The target was the L25 domain-containing large ribosomal subunit protein bL25, from bacteria: MAIELVAEPRAELGKEQAKKLRADNRLPGNVYGPGLPESRAISFNLHETEKTIKDHGRDAEYELVLEGQKYPVRIQDIELEPIYKDFLHIDLLVKGNG

The starting binder was a nanobody (VHH): QVQLQESGGGLVQAGGSLRLSCAASGRTSSDYYFGWFRQAPGKEREFVAAIDWSDGSTNYADSVKGRFTISRDNAKNTVYLQMNSLKPEDTAVYYCAALEIRRPRGPKYYWGQGTQVTVSS

In silico complex, binder last:
């Protein structure tokens, strides 16, 4: 069974909004890939997402839950704070079903 | 910078076939998804098919599975969409799209200008 990453859409973009999101325990991210006509800006619970990814590893089978839809995804990139390695931003790539 | 040019659209009777081509230029790596979207008048652009350029894996919208096939020709930097068993509801402008994944500033989508496909009953 795939490990769920629960997200919500976000309208808050840019560096200053990303800092505010993280201060409010939200991890900014994007999702893109097959089936999507553009990158979608999303956010996750920061601490829960950090724990989930650290517990299961970057290469585990993940599933994005967004707006009641589920997308098989892989973690494409995680931006880390250089000293303490806190998650700053995460990119998800929708996996093909082909 | 990737540039995309579609061709192969036209008028066809229901049940017929068309093959769309999308010539790509400016590609510098294999870390791309290429695909097709379509847009009928008054509707939102919808996904049709995609192919991962690096490993050839494909993805299709449910509405076209079994009827459409996406393929690639590495030597010609071209992506094809073979459309069989066409229906009037397939009528739309078909757009080639590319998604470049590995970029310093994040992923980028590129779009062609579109080619009209009209399926008459």
């Amino acid at each position: 069974m795939a490990i769920e990453l629960v997200a919500e859409p976000r309208a808050e973009l840019g560096k200053e909004q990303a800092k505010k999101l993280r201060a409010d325990n939200r991890l900014p991210g994007n999702v893109y890939g097959p089936g999507l006509p553009e990158s979608r800006a999303i956010s996750f619970n920061l601490h829960e997402t950090e724990k989930t990814i650290k517990d299961h590893g970057r290469d585990a089978e993940y599933e994005l839950v967004l707006e009641g839809q589920k997308y098989p995804v892989r973690i494409q990139d995680i931006e880390l704070e250089p000293i303490y390695k806190d998650f700053l931003h995460i990119d998800l790539l929708v996996k093909g079903n082909g | 910078q990737v540039q995309l040019q579609e061709s192969g659209g036209g008028l066809v009777q229901a049940g017929g076939s068309l093959r769309l081509s999308c010539a790509a230029s400016g590609r510098t790596s294999s870390d791309y998804y290429f695909g097709w979207f379509r847009q009928a008048p008054g509707k939102e652009r919808e996904f049709v098919a995609a192919i991962d350029w690096s490993d050839g894996s494909t993805n299709y919208a449910d509405s076209v599975k079994g009827r459409f096939t996406i393929s690639r020709d590495n030597a010609k930097n071209t992506v094809y969409l073979q459309m069989n068993s066409l229906k009037p509801e397939d009528t739309a402008v078909y757009y080639c799209a590319a998604l470049e994944i590995r970029r310093p500033r994040g992923p980028k989508y590129y779009w062609g200008q579109g080619t009209q496909v009209t399926v008459s009953s």

Residues are numbered sequentially along each chain, not by an antibody scheme. All structures were computed, and so was every verdict on whether binding rose, fell or held; nothing was measured.

The site centred on a target loop running from G33 to S39. Around it lay the target's strand residues Y32, Q76, D77 and L93, and a second loop containing G96 and N97. In the starting model, the binder's CDR3 supplied L99, I101, P107 and Y109, while CDR1 supplied Y33 and CDR2 supplied T58 and N59. The framework residues F37, F47 and W111 lay against the target's G35 to P37 stretch. Each variant was built on the working design, meaning the best one so far, and compared with it.

## Variant 1: positions 29 and 32

The binder's CDR1 received S29->G and Y32->F, and the result was a predicted gain. Neither position held a steady contact with the target before or after, but the interface shifted elsewhere. The binder's F47 and L99 picked up the target's P34, while L99 left the target's Y32. The binder's N59 lost both its contact with P34 and its hydrogen bond to the target's N97, and the binder's R103 came close to the like-charged target residue R58.

This mixed exchange did not clearly explain the gain. CDR1 may have settled differently, but neither replacement could be credited alone. Both entered the working design.

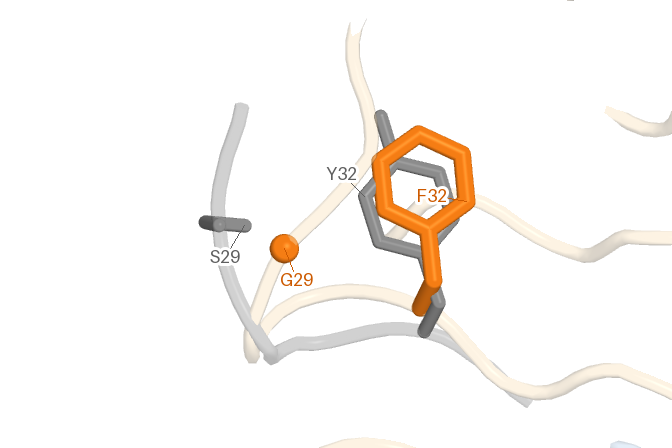
S29->G and Y32->F are shown with old side chains in gray and new ones in orange; target residues, blue in these close-ups, are too distant to be drawn here. Each close-up shows one of several predicted models, with close polar atoms joined by dashes; the discussion ignores those that don't recur across predictions.

## Variant 2: position 99

L99->V, in CDR3, brought a large predicted loss. The leucine had rested against the target's G33 and P34, and with valine the complex could no longer be modelled with confidence. Valine is also hydrophobic, but it is a carbon shorter and branches next to the backbone. Glycine and proline offer little to reach for, so leucine's extra length was probably needed to meet the loop. L99 stayed.

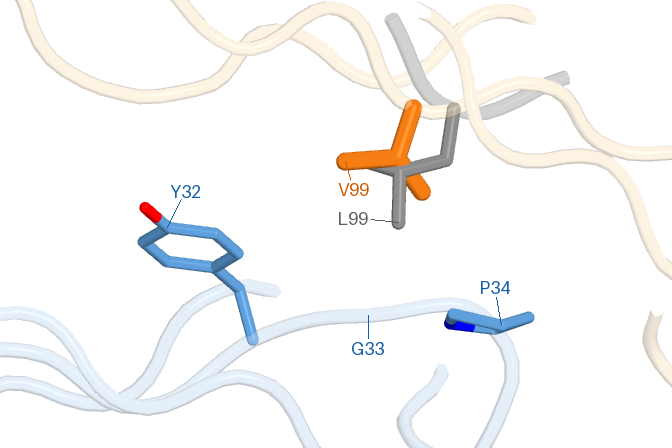
L99->V is shown beside the target's Y32, G33 and P34.

## Variant 3: position 109

Another CDR3 replacement, Y109->V, caused a large predicted loss. The tyrosine had lain against the target's Y32, L36, P37, E38 and S39 and had hydrogen-bonded to the backbone of G33 and L36. No reliable binding arrangement emerged with valine. Tyrosine combines a broad ring with a hydroxyl that can pair with exposed backbone groups. Valine offers neither, which likely left the loop without an anchor. The working design kept Y109.

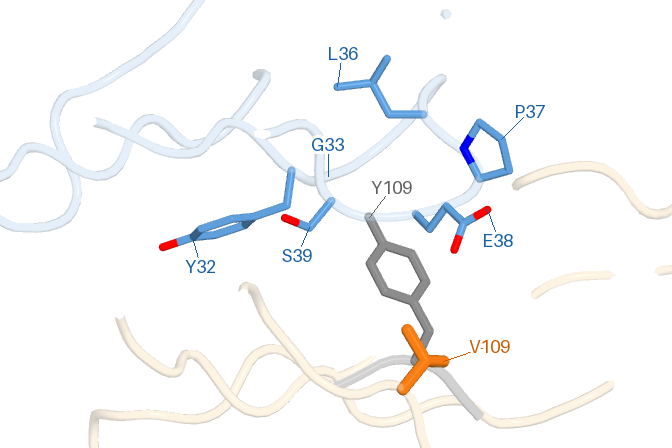
Y109->V is shown with the target's Y32, G33 and L36 through S39.

## Variant 4: positions 33 and 59

Y33->V in CDR1 and N59->S in CDR2 together left predicted binding about the same. The binder's Y33 had touched the target's P34 and L93, and the smaller valine kept only P34. N59 had lain against the target's G96, whereas serine met P34 and hydrogen-bonded to the backbone of N97.

Nearby, the binder's A50 gained contact with P34, its I101 reached L93, and its L99 traded P34 for the target's Y32. These adjustments may have made up for the missing ring. The pair was tolerated but was not carried forward.

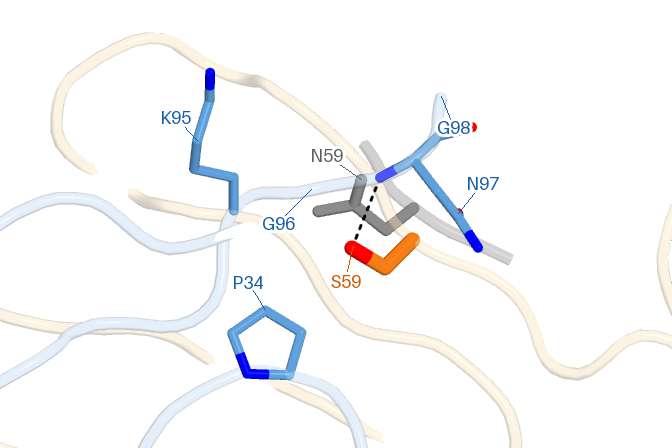
N59->S is shown with the target's P34 and K95 through G98.

## Variant 5: positions 33, 99 and 101

Combining Y33->R, L99->G and I101->L produced a large predicted loss. In the working design, these residues had covered the target's P34 and L93, G33 and P34, and Y32 and Q76, respectively. The variant could not be placed on the target with confidence.

Glycine removed the side chain at a position where even valine had fallen short, which may have been enough. Arginine also brought charge to a nonpolar patch, and leucine changed the shape at 101, so blame could not be assigned. All three were discarded.

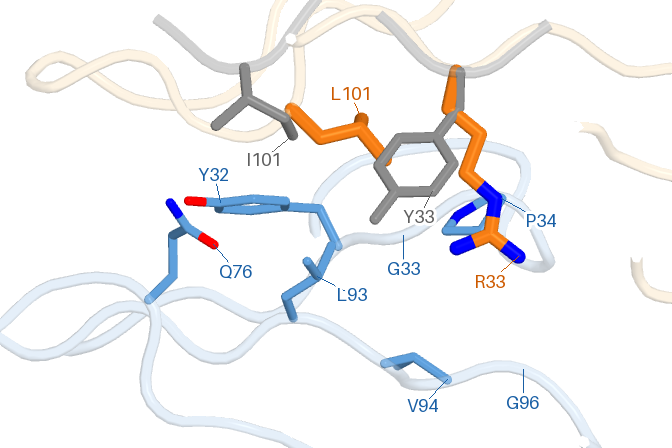
Y33->R and I101->L are shown with the variant laid onto the earlier design's pose, near target residues including Y32, P34, Q76 and L93.

## Variant 6: position 109

With Y109->K alone, the predicted loss was large. The tyrosine's packing along the target loop and its bonds to the G33 and L36 backbone gave way to an uncertain model. Lysine is long and can donate hydrogen bonds, and the target's acidic E38 was nearby. A flexible, charged chain was evidently a poor substitute for a flat ring, however, and Y109 remained.

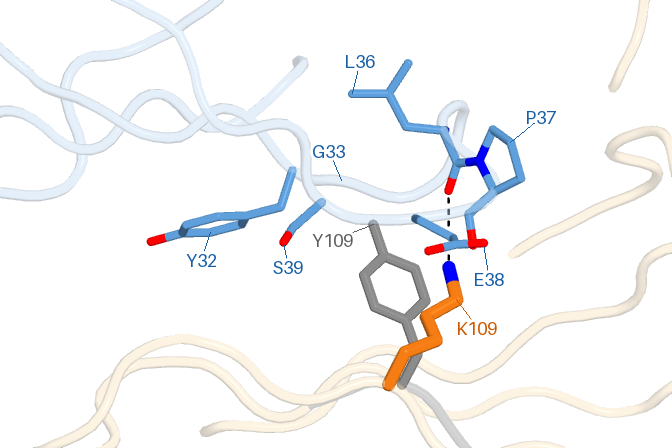
Y109->K is shown against the target's Y32, G33 and L36 through S39.

## Variant 7: positions 59 and 101

N59->R in CDR2 and I101->T in CDR3 led to a large predicted loss. This time the complex could still be modelled. Arginine kept the contact with the target's G96 and added a hydrogen bond to the backbone of K95. Threonine kept isoleucine's contact with the target's Y32 but lost Q76. The binder's L99 also slipped off P34, and its R103 moved away from the target's R58.

A new hydrogen bond and one less close pairing of like charges were therefore not enough. Reduced hydrophobic packing at 101 was a plausible cause, as was arginine's bulk and charge near the target's K95. Neither replacement was tested alone, and neither was kept.

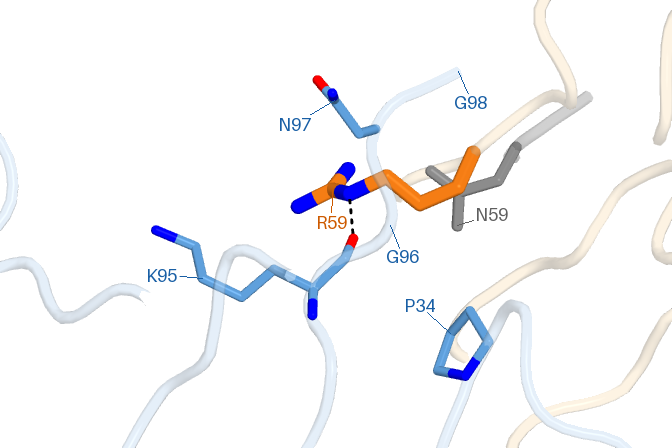
N59->R is shown near the target's P34 and K95 through G98.

## Variant 8: positions 33, 103 and 109

The set Y33->I, R103->N and Y109->K gave a large predicted loss, with no dependable model of the complex. The binder's R103, in CDR3, had formed a salt bridge with the target's D77, despite lying near R58. Neutral asparagine could not reproduce that charge pairing. Since Y109->K had been so damaging by itself, though, the variant said little about positions 33 and 103. It was set aside.

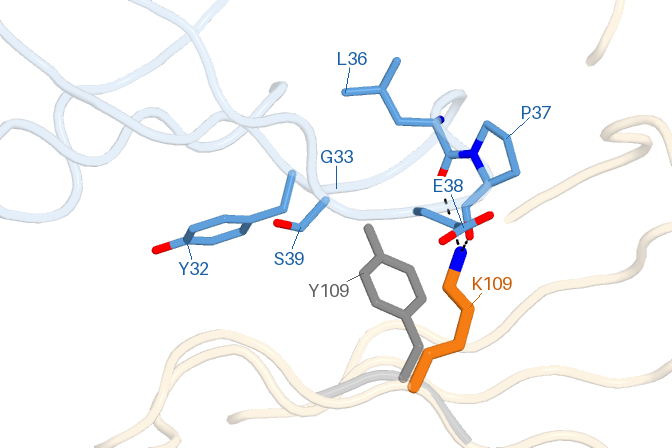
Y109->K is shown among the target's Y32, G33 and L36 through S39.

## Variant 9: positions 33, 103 and 109

A large predicted loss followed Y33->T, R103->L and Y109->N. No trustworthy placement was found, so new contacts could not be read. The replacements removed the ring over the target's P34 and L93, the charge facing D77, and the ring along the central loop. Asparagine can hydrogen-bond to backbone, but it probably lacked tyrosine's reach and surface, although its share of the loss was not isolated. The working design was unchanged.

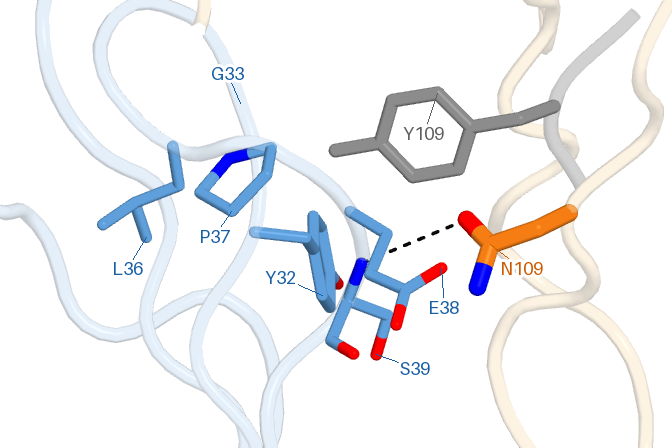
Y109->N is shown next to the target's Y32, G33 and L36 through S39.

## Variant 10: positions 33, 103 and 109

Y33->H, R103->Y and Y109->W put an aromatic side chain at each position and resulted in a large predicted loss. Again the binding arrangement was uncertain. Tryptophan offers a broad face, but it is bulkier than tyrosine and holds its hydrogen-bond donor in a different place, so it may not have fitted the target's G33 and L36 backbone. The changes opposite the target's P34 and D77 could also have contributed. None was retained.

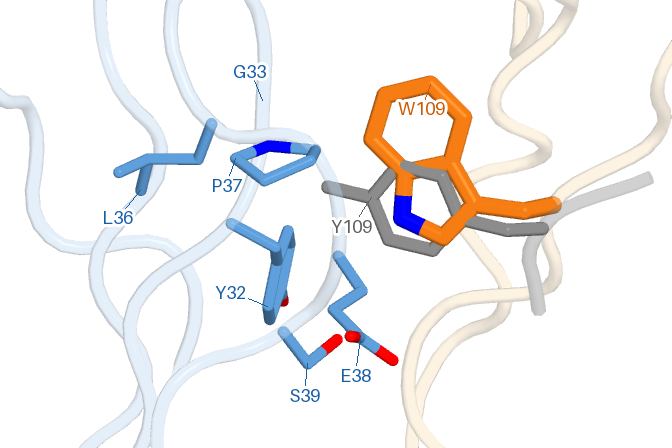
Y109->W is shown with the target's Y32, G33 and L36 through S39.

## Variant 11: positions 33, 101 and 107

For Y33->L, I101->Q and P107->S, the outcome was a large predicted loss, without a credible model of the complex. The binder's I101 and P107 had both leaned on the target's Y32, with I101 also touching Q76. Making both polar probably weakened that packing, and serine may have loosened a CDR3 that proline had stiffened. Leucine's effect at 33, opposite the target's P34 and L93, could not be separated from these. The variant was dropped.

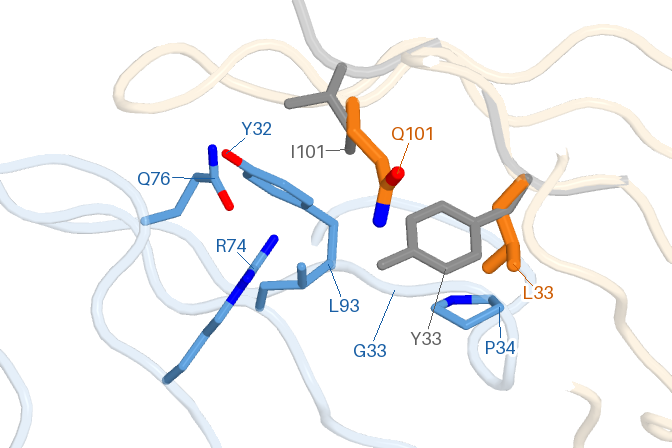
I101->Q and Y33->L are shown with the variant laid onto the earlier design's pose, near target residues including Y32, P34, Q76 and L93.

## Variant 12: position 109

Y109->I on its own came out as a large predicted loss, and the binder could not be positioned reliably. Isoleucine has more nonpolar surface than valine, but no ring to spread along the target's L36 to S39 and no polar group for the backbone of G33 and L36. Taken with the other replacements here, this suggested that the loop needed tyrosine's particular combination of shape and hydrogen bonding. Y109 was kept.

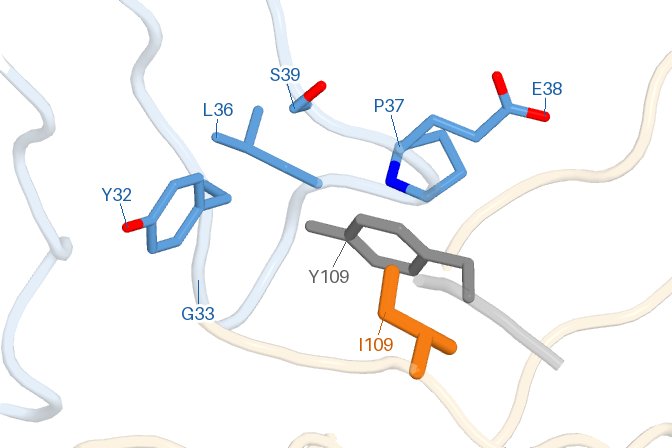
Y109->I is shown beside the target's Y32, G33 and L36 through S39.

## Variant 13: position 108

The CDR3 replacement K108->A yielded a predicted gain. Neither lysine nor alanine touched the target consistently, so contacts did not account for it. Position 108 sits between the binder's P107 and Y109, and a small, uncharged residue may have helped that segment hold its shape. A108 joined the working design.

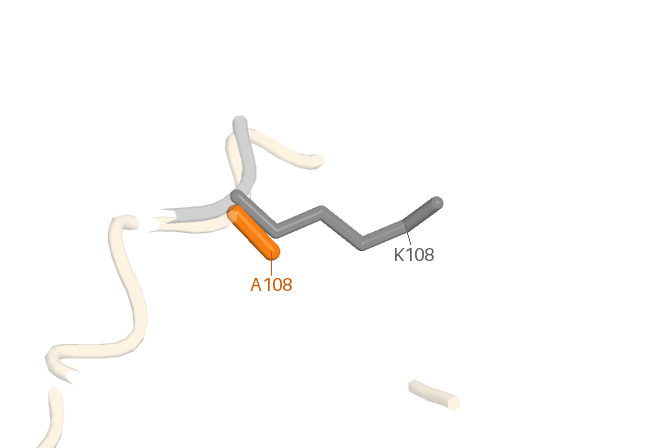
K108->A is shown, with no target residue close enough to be drawn.

## Variant 14: positions 28, 31 and 104

T28->I and D31->N in CDR1, with P104->G in CDR3, made no appreciable difference to predicted binding. None of these positions had a lasting target contact in either form. That fitted the neutral result, although opposing effects could have cancelled. The set was not adopted.

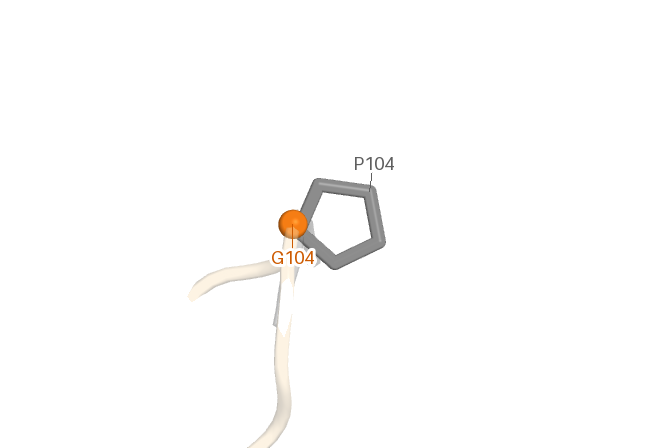
P104->G is shown, with no target residue near enough to appear.

## Variant 15: position 50

A50->G, in CDR2, incurred a large predicted loss. The alanine had only grazed the target's P34, and glycine made no steady contact. The binder's framework F37 also lost its contact with the target's G35. The methyl group may have filled a small space and supported neighbouring side chains, or glycine may have made the binder's backbone too flexible. A faint contact was thus a poor guide to a residue's importance. A50 stayed.

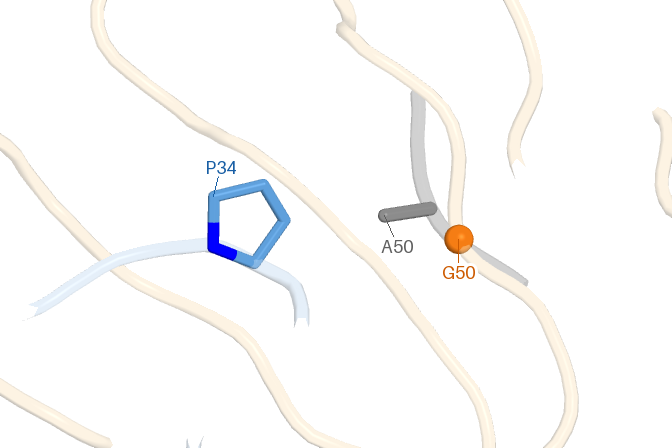
A50->G is shown next to the target's P34.

## Variant 16: positions 28, 34 and 104

T28->I and F34->M in CDR1, with P104->G in CDR3, gave a predicted gain. The binder's positions 28 and 34 had no steady target contact before or after, and G104 merely brushed the target's D77, which hardly explained the result.

Variant 14 had shared T28->I and P104->G without a gain. The difference pointed to F34->M, perhaps acting through the binder's internal packing, or to keeping D31, but it isolated neither. All three replacements were carried forward.

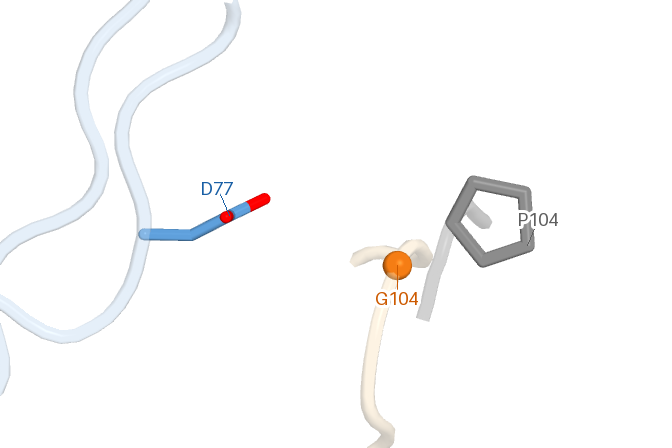
P104->G is shown near the target's D77.

## The final design

Variant 16 was the best design overall: QVQLQESGGGLVQAGGSLRLSCAASGRIGSDFYMGWFRQAPGKEREFVAAIDWSDGSTNYADSVKGRFTISRDNAKNTVYLQMNSLKPEDTAVYYCAALEIRRGRGPAYYWGQGTQVTVSS

It carried T28->I, S29->G, Y32->F, F34->M, P104->G and K108->A. Its interface was modelled with confidence, and its predicted gain over the start was large. None of these replacements made a firm contact with the target, so their benefit was probably indirect.

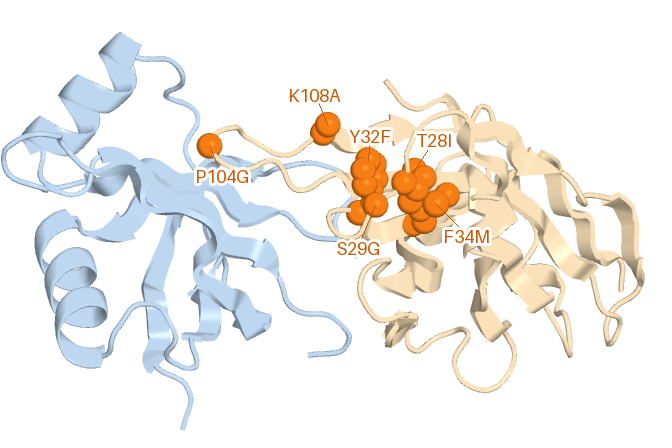
The whole final complex is shown with the target in pale blue, the binder in pale orange and the side chains that differ from the start as orange spheres.

## What this target wants

The predictions favored a binder that closely covered the target's Y32 and its G33 to E38 loop. The clearest needs were tyrosine at binder position 109, packing along the loop and hydrogen-bonding to the G33 and L36 backbone, leucine at 99 against G33 and P34, and alanine rather than glycine at 50. Nonpolar I101 and P107 against the target's Y32 also appeared preferable, though they were only changed in combinations. The framework's F37, F47 and W111 covered the target's P34 to P37 and were never varied.

There was some latitude at binder positions 33 and 59, where valine and serine were tolerated together. The predictions argued against shortening L99, replacing Y109 with an aliphatic or charged residue, or removing the methyl at 50, and more tentatively against polar residues at 101. They favored leaving this contact core intact and varying the CDR1 and CDR3 positions around it.